# Side-chain swaps in a nanobody against a Penicillium EthD domain-containing protein

Target, an EthD domain-containing protein from Penicillium: MAIRLLLFAYRKPGLSPLQFKTHYEDIHVPLIKSLAGDDFPVLHSRRYLHRGNDLNDNNEYPATVFVGDQDSFKYDAICELVFNSQEAMERFRDKTGTPEAKAALEEDELKFLDRTKLKIVLLGDYIESQ

Starting nanobody, numbered sequentially along the chain: EVQLVESGGGQVETGGSLRLSCQASGSIDKIKLMAWFRQRPGKEREFVATIFFAIGTLTYGSSVKGRFTISRDNAKSTVYLQMNSLKPEDTAVYYCYAPLTDGGSWGQGTQVTVSS

Structure prediction before any mutation:
Amino acid sequence: MAIRLLLFAYRKPGLSPLQFKTHYEDIHVPLIKSLAGDDFPVLHSRRYLHRGNDLNDNNEYPATVFVGDQDSFKYDAICELVFNSQEAMERFRDKTGTPEAKAALEEDELKFLDRTKLKIVLLGDYIESQ
Amino acid sequence: EVQLVESGGGQVETGGSLRLSCQASGSIDKIKLMAWFRQRPGKEREFVATIFFAIGTLTYGSSVKGRFTISRDNAKSTVYLQMNSLKPEDTAVYYCYAPLTDGGSWGQGTQVTVSS
């Protein structure tokens, strides 16, 4: 039974959306891969909100919102982690949760994430139409 | 600021061996781990091997386990990748990676080509 986790990631104060994405893609994901090896998730998606590259009058990088308001879209990335089984997820957790791996991840997260706002939730059924 | 320079790539026949080097310079005290990644034609960069400096833990990707060995020198400025029993599917650009630094986390890459 596949296990699906959804993450809401928030950009570290002071970074632009481009700086956040660049660090996440170029540094953080390879770090996770180097720690997890073969136990890296079968899927680790990163879906970045489309934001302007310039600060608005409120010193924020606004999201391109079609429905809703800016307050509803303060996160910068929605990420999904998929594991083929509970056991696969546990191996990943074990490899990334050693004292050394946890320290490396937390140190790198402080460079680009607002860790105080990170949200992680278990997803239920995956159902799609075409 | 850290700078990483790979070397040792080249052409080799199937079954052959190569040894890659990654020399780190600059503020190398901050490096806590180094890893090798590779990018095969048309593919994303893939993990090859990691060495943790503090405890010496080694991790390998399944496709290279038993054939490749990561190591480092006593001065802690150079990391090596010994590649044995090379196969055509090992053809890739090999990159050195060191996170948690203020400078370049990636080297420029070195090409490895394994001919049939």

All structures and binding outcomes were computed, and none was tested by experiment.

## 1. F52→L/Y97→R

Given F52→L/Y97→R, predicted binding dropped sharply, and the parent sequence was kept. In the binder, F52 of CDR2 had packed against target L35 and E100, while Y97 of CDR3 had lain against target P30 and L31 and hydrogen-bonded to the backbone of I27 and L31. The variant could not be placed reliably. Losing aromatic rings from this largely nonpolar surface was a plausible cause, although neither swap was isolated.

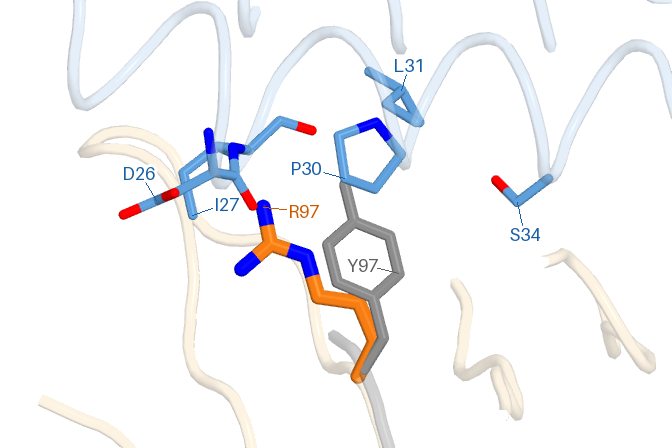
Y97→R near target I27, P30 and L31, with the variant overlaid on the parent pose (old side chain gray, new orange, target residues blue). Only one of the repeated predictions is pictured each time, with dashes for its possible hydrogen bonds; a bond that most other predictions lack is treated as absent in the text.

## 2. P99→N

The swap P99→N greatly weakened predicted binding and was discarded. Asparagine preserved this CDR3 position's contact with target L31, but binder L100 lost its packing on target A104 and E107, and binder I55 left target E100. Proline restricts the backbone, so it may have held the loop in a shape that presented its neighbor to the target.

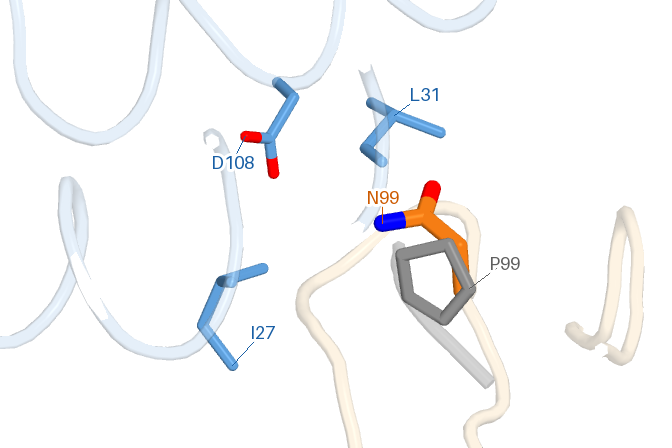
P99→N with target I27, L31 and D108.

## 3. P99→A

P99→A was strongly unfavorable for predicted binding and was also rejected. Proline had rested on target L31, whereas alanine yielded no dependable model of the complex. Since neither a polar nor a small nonpolar residue could replace it, the ring itself probably mattered.

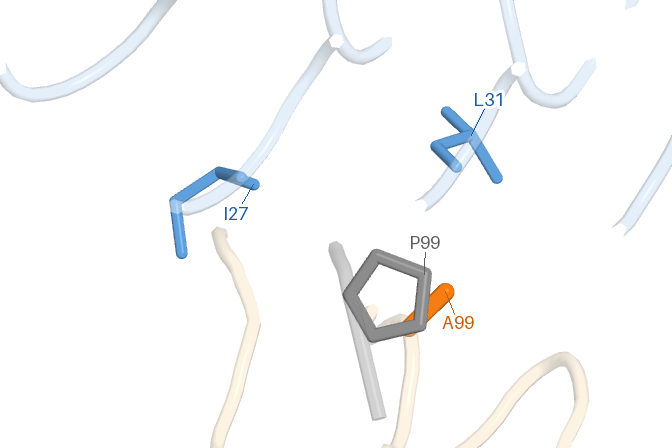
P99→A beside target I27 and L31.

## 4. L100→T

With L100→T, the model indicated that binding would be compromised, so leucine stayed. This CDR3 residue had packed against the target's helical A104, E107 and D108; threonine only grazed target I27 and K111. Leucine can cover both an alanine and the methylene groups of acidic side chains, a surface that threonine was probably too short to span.

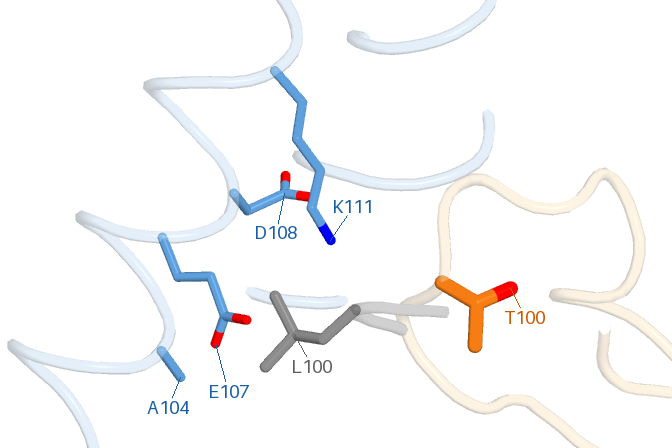
L100→T with target A104, E107, D108 and K111.

## 5. K32→S

With K32→S in place, the binder was predicted to fall far short of the parent sequence, which was retained. K32 in CDR1 had formed a salt bridge with target E107, and the serine variant had no reliable binding mode. Serine offered neither charge nor bulk, and this variant could not distinguish which loss mattered.

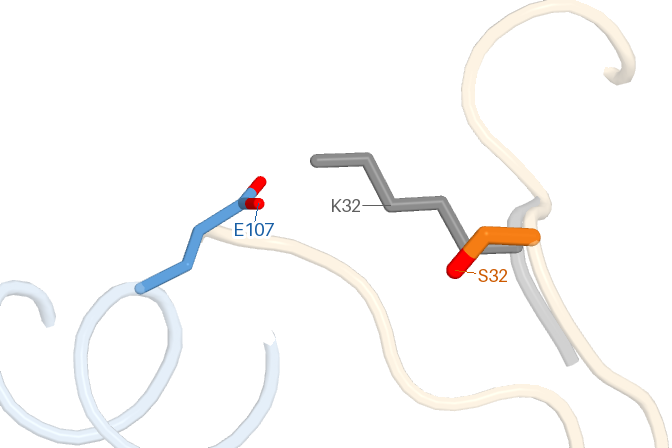
K32→S near target E107, with the variant overlaid on the parent pose.

## 6. L100→S

Predicted binding fell with L100→S, and the swap was not kept. Packing on target A104, E107 and D108 gave way to a backbone hydrogen bond with target K111, against which binder T101 now also packed. Binder F37 lost contact with target S34, and binder S62 lost a hydrogen bond to target D38. The gains at K111 apparently did not compensate for leucine's nonpolar surface.

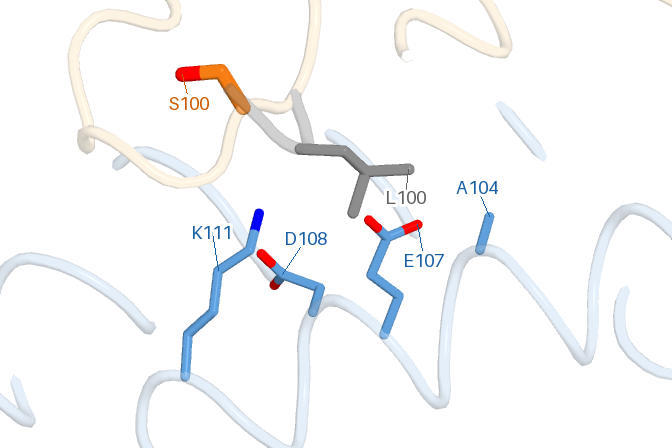
L100→S with target A104, E107, D108 and K111.

## 7. A35→G/T101→R

Together, A35→G/T101→R weakened predicted binding and were set aside. In CDR1, glycine gave up alanine's marginal contact with target S34. In CDR3, arginine packed against target K111 in place of threonine's backbone hydrogen bond. Binder T50 shifted its hydrogen bond off the backbone of target S34 to the side chain, binder F37 left S34, and binder L100 left target A104. Either added flexibility or adjacent positive charges could have been responsible.

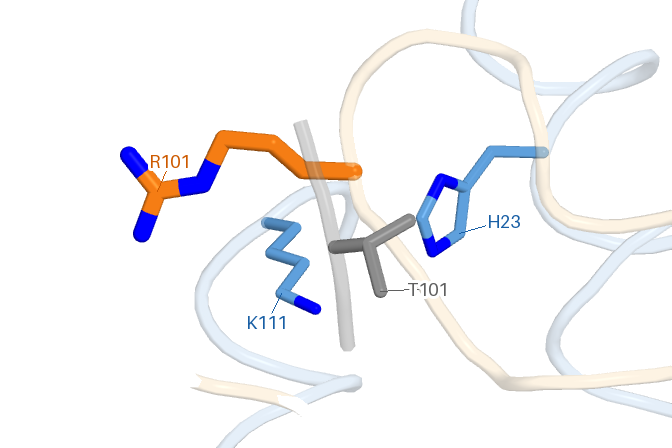
T101→R near target H23 and K111, with the parent binder overlaid on the new pose.

## 8. L33→W

L33→W was highly unfavorable for modelled binding and was not adopted. The CDR1 leucine had only brushed target L31, S34 and L35, yet tryptophan left the complex without a credible pose. The position may have had too little room for an indole ring, despite its light contacts.

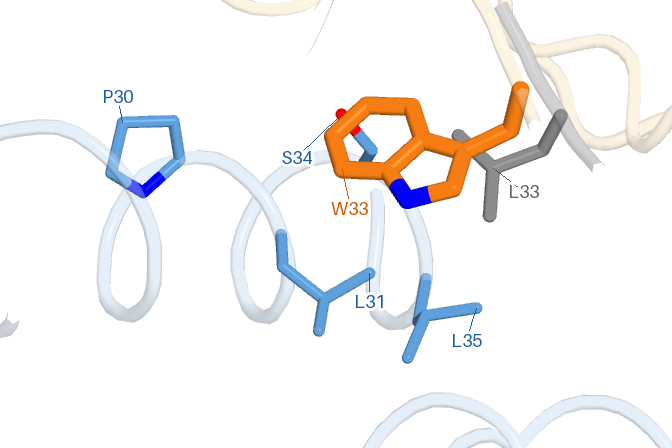
L33→W with target P30, L31, S34 and L35.

## 9. S105→R

The prediction for S105→R was that binding would be severely compromised, leaving the parent sequence unchanged. This CDR3 serine had made only glancing contact with target I27, and the arginine variant was not placed with confidence. So small a contact did not explain the loss, although a long, charged side chain may have fitted poorly beside isoleucine.

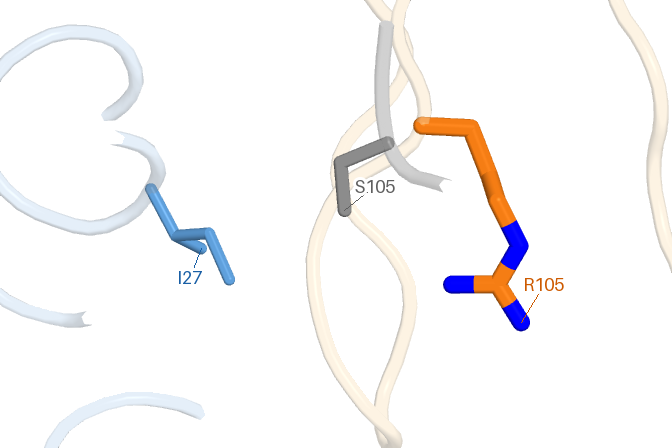
S105→R beside target I27.

## 10. T50→I/S105→Q

Carrying T50→I/S105→Q, the binder greatly underperformed the parent sequence in the prediction, and neither swap was kept. T50 in CDR2 had packed on target S34 and hydrogen-bonded to its backbone; isoleucine, lacking a hydroxyl, only skimmed S34 and L35. Binder Q105 gained packing on target I27, but binder P99 left target L31 and binder S62 lost its backbone hydrogen bond to target D38. The missing hydroxyl was one possible cause, not separable from the glutamine's effect.

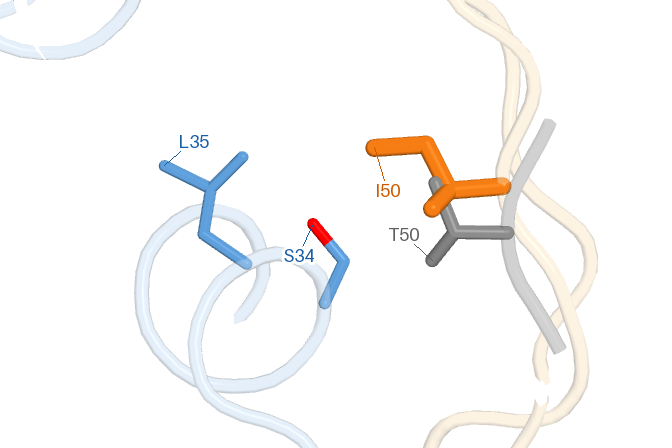
T50→I with target S34 and L35.

## 11. Y97→S/S105→N

Computed binding dropped steeply given Y97→S/S105→N, so the parent sequence stood. No trustworthy pose remained. Serine retained a hydroxyl at binder position 97, but probably could neither reach the backbone of target I27 and L31 nor cover P30 as tyrosine had. Any contribution from binder N105 was unresolved.

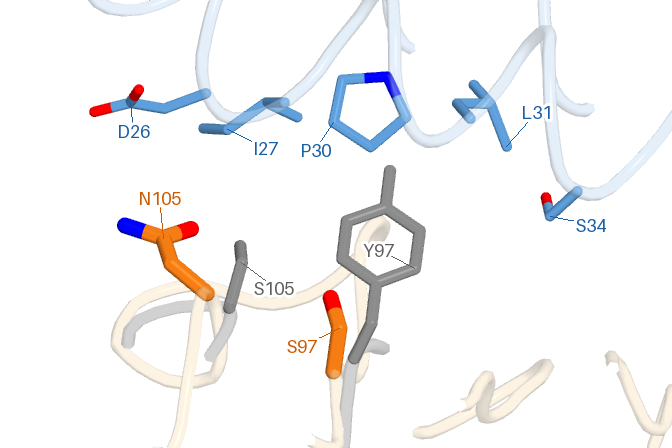
Y97→S/S105→N with target D26, I27, P30, L31 and S34.

## 12. L33→P/F52→H

L33→P/F52→H weakened predicted binding by a wide margin, and the pair was discarded. Binder L33 and F52 had both lain near target L35, and the variant adopted no well-defined position. Proline could have distorted CDR1, while histidine placed a more polar ring where phenylalanine had met a leucine. Either could have accounted for the result.

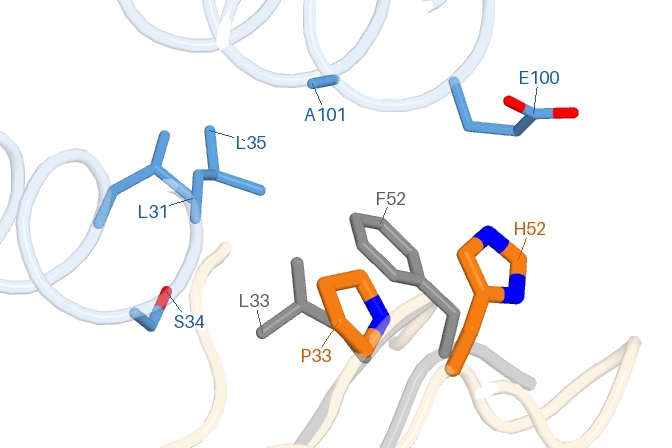
L33→P/F52→H near target L31, S34, L35 and E100, with the variant overlaid on the parent pose.

## 13. A35→N/Y97→E

A35→N/Y97→E was very unfavorable for predicted binding and was not carried forward. The model gave no reliable arrangement of the two proteins. Glutamate replaced the ring over target P30 and L31 with a charge that would be costly to bury, and asparagine added bulk near target S34. Their effects could not be separated.

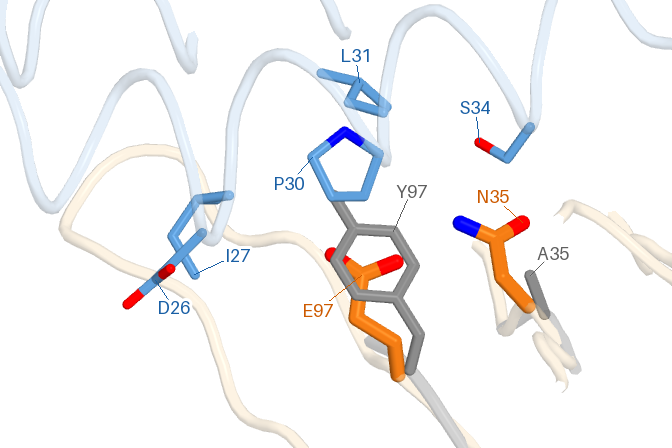
A35→N/Y97→E near target I27, P30, L31 and S34, with the variant overlaid on the parent pose.

## 14. I55→L/Y97→M

Binding was expected to suffer with I55→L/Y97→M, and the parent sequence was again retained. Leucine preserved the CDR2 contact with target E100. Methionine still packed on target P30, but lost tyrosine's packing on L31 and its hydrogen bonds to the target backbone. The decline was milder than in the other variants at binder position 97, suggesting that nonpolar bulk supplied part of tyrosine's function, although the accompanying swaps differed.

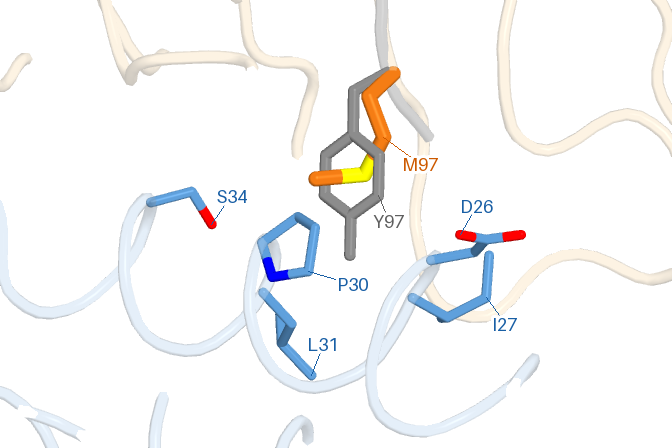
Y97→M with target D26, I27, P30, L31 and S34.

## 15. K32→F/A54→K

With K32→F/A54→K in place, the binder was predicted to outperform the parent sequence and became the new parent. Binder position 32 exchanged its salt bridge with target E107 for packing on A104, while position 54 in CDR2 made no stable contact before or after. Binder L33 gained packing on target S34, and binder K65 formed a salt bridge with target D38. Binder F37, I55 and S62 lost interactions with target S34, E100 and D38, respectively.

Read alongside K32→S, this suggested that position 32 needed enough size to reach the target helix, but not necessarily a charge. Neither swap was tested alone, so credit remained with the pair.

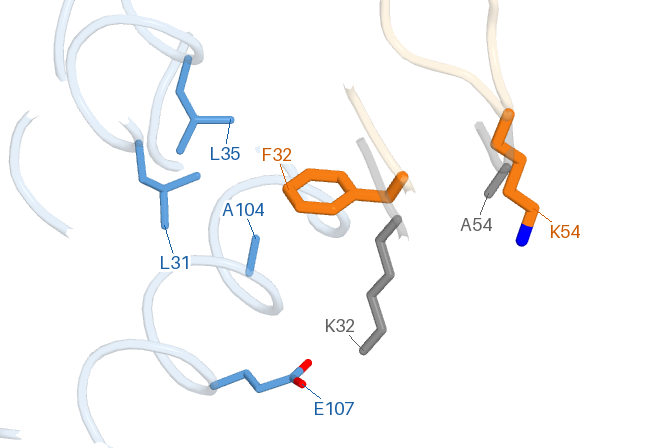
K32→F/A54→K with target L31, L35, A104 and E107.

## 16. I55→T

Predicted binding rose with I55→T, which joined the parent sequence. Isoleucine had by then only grazed target E100, and threonine made no persistent contact. Binder F32 gained packing on target L35, while the salt bridge between binder K65 and target D38 disappeared. A smaller, polar residue may have suited this little-buried position and let F32 settle closer, but the benefit appeared indirect.

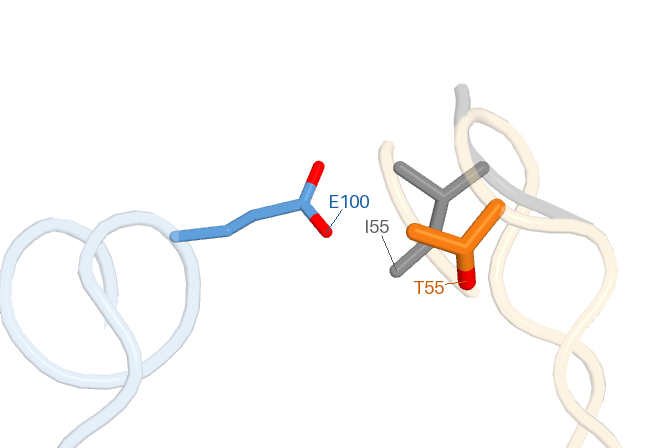
I55→T near target E100.

## 17. F52→Y/L100→I

F52→Y/L100→I substantially weakened predicted binding, and both swaps were rejected. Tyrosine kept the packing on target L35 and added a hydrogen bond to its backbone. Isoleucine lost leucine's contacts with target A104, E107 and D108 and only brushed K111. Binder F37 and Y97 gained packing on target S34, as did binder T59 on target G37. However, binder K30 lost the salt bridge it had with target E107, and Y97 lost its bond to the backbone of target I27. The pattern suggested that leucine's shape mattered beyond its hydrophobicity, although the tyrosine could also have contributed.

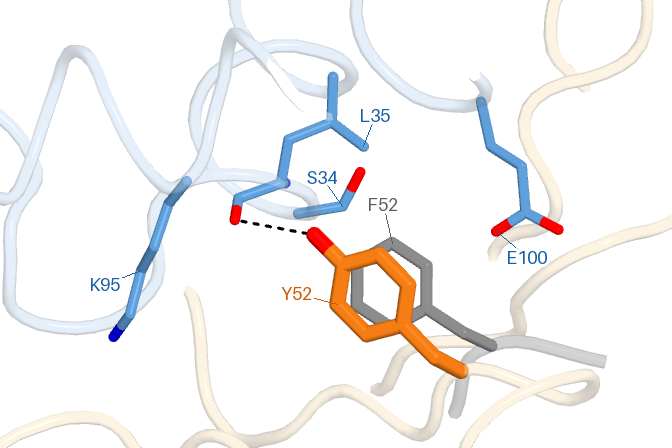
F52→Y with target S34, L35, K95 and E100.

## 18. L100→T

L100→T, now made in the updated parent sequence, was strongly unfavorable for predicted binding and was not kept. Threonine again gave up the packing on target A104, E107 and D108, and only skimmed I27. Binder F32 moved off target L35 and E100 onto L31, and binder K30 lost its salt bridge with target E107. The penalty was larger than before, possibly because L100 helped to position these CDR1 contacts.

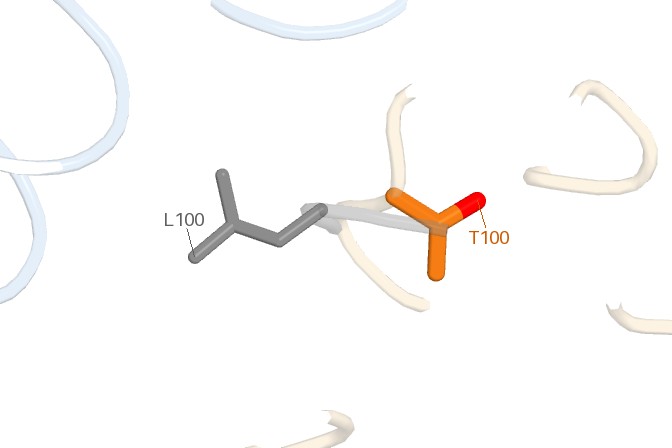
L100→T, with the parent binder overlaid on the new pose and no target residue close enough to be drawn.

## Final design and target preferences

The best design was variant 16, carrying K32→F/A54→K/I55→T. It had a confidently modelled interface and was predicted to bind far better than the starting nanobody.

Final sequence: EVQLVESGGGQVETGGSLRLSCQASGSIDKIFLMAWFRQRPGKEREFVATIFFKTGTLTYGSSVKGRFTISRDNAKSTVYLQMNSLKPEDTAVYYCYAPLTDGGSWGQGTQVTVSS

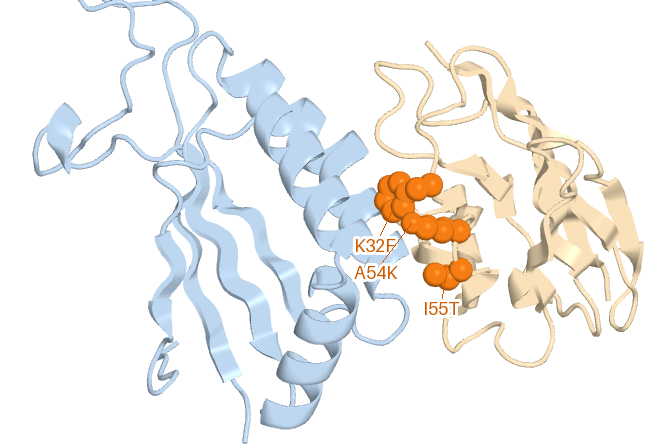
The final complex, with the target pale blue, the binder pale orange and side chains that differ from the start as orange spheres.

The predictions favored nonpolar coverage of the target's helical surface, supported by hydrogen bonds to its backbone. Binder Y97 supplied both around target I27, P30 and L31, alongside P99 on L31 and framework W106 on P30 and the backbone of D26. Around target K33 to G37, the favored design used the rings of binder F37, F47 and F52, a leucine at 33 and the hydroxyl of T50. Binder L100 covered target A104, E107 and D108, and F32 spanned target L35, E100 and A104. Salt bridges joined binder K30 to target E107 and binder D102 to target K111, while binder S62 hydrogen-bonded to target D38. The framework contacts and these salt bridges were not varied directly.

The predictions therefore favored keeping P99 and L100, a large side chain at binder position 32 and threonine at 55, with support for Y97, F52 and T50 coming only from paired swaps. They disfavored short or β-branched residues at 100, serine at 32, tryptophan at 33 and arginine at 105, as well as variants that gained new contacts at the expense of the packing around target L31 and A104.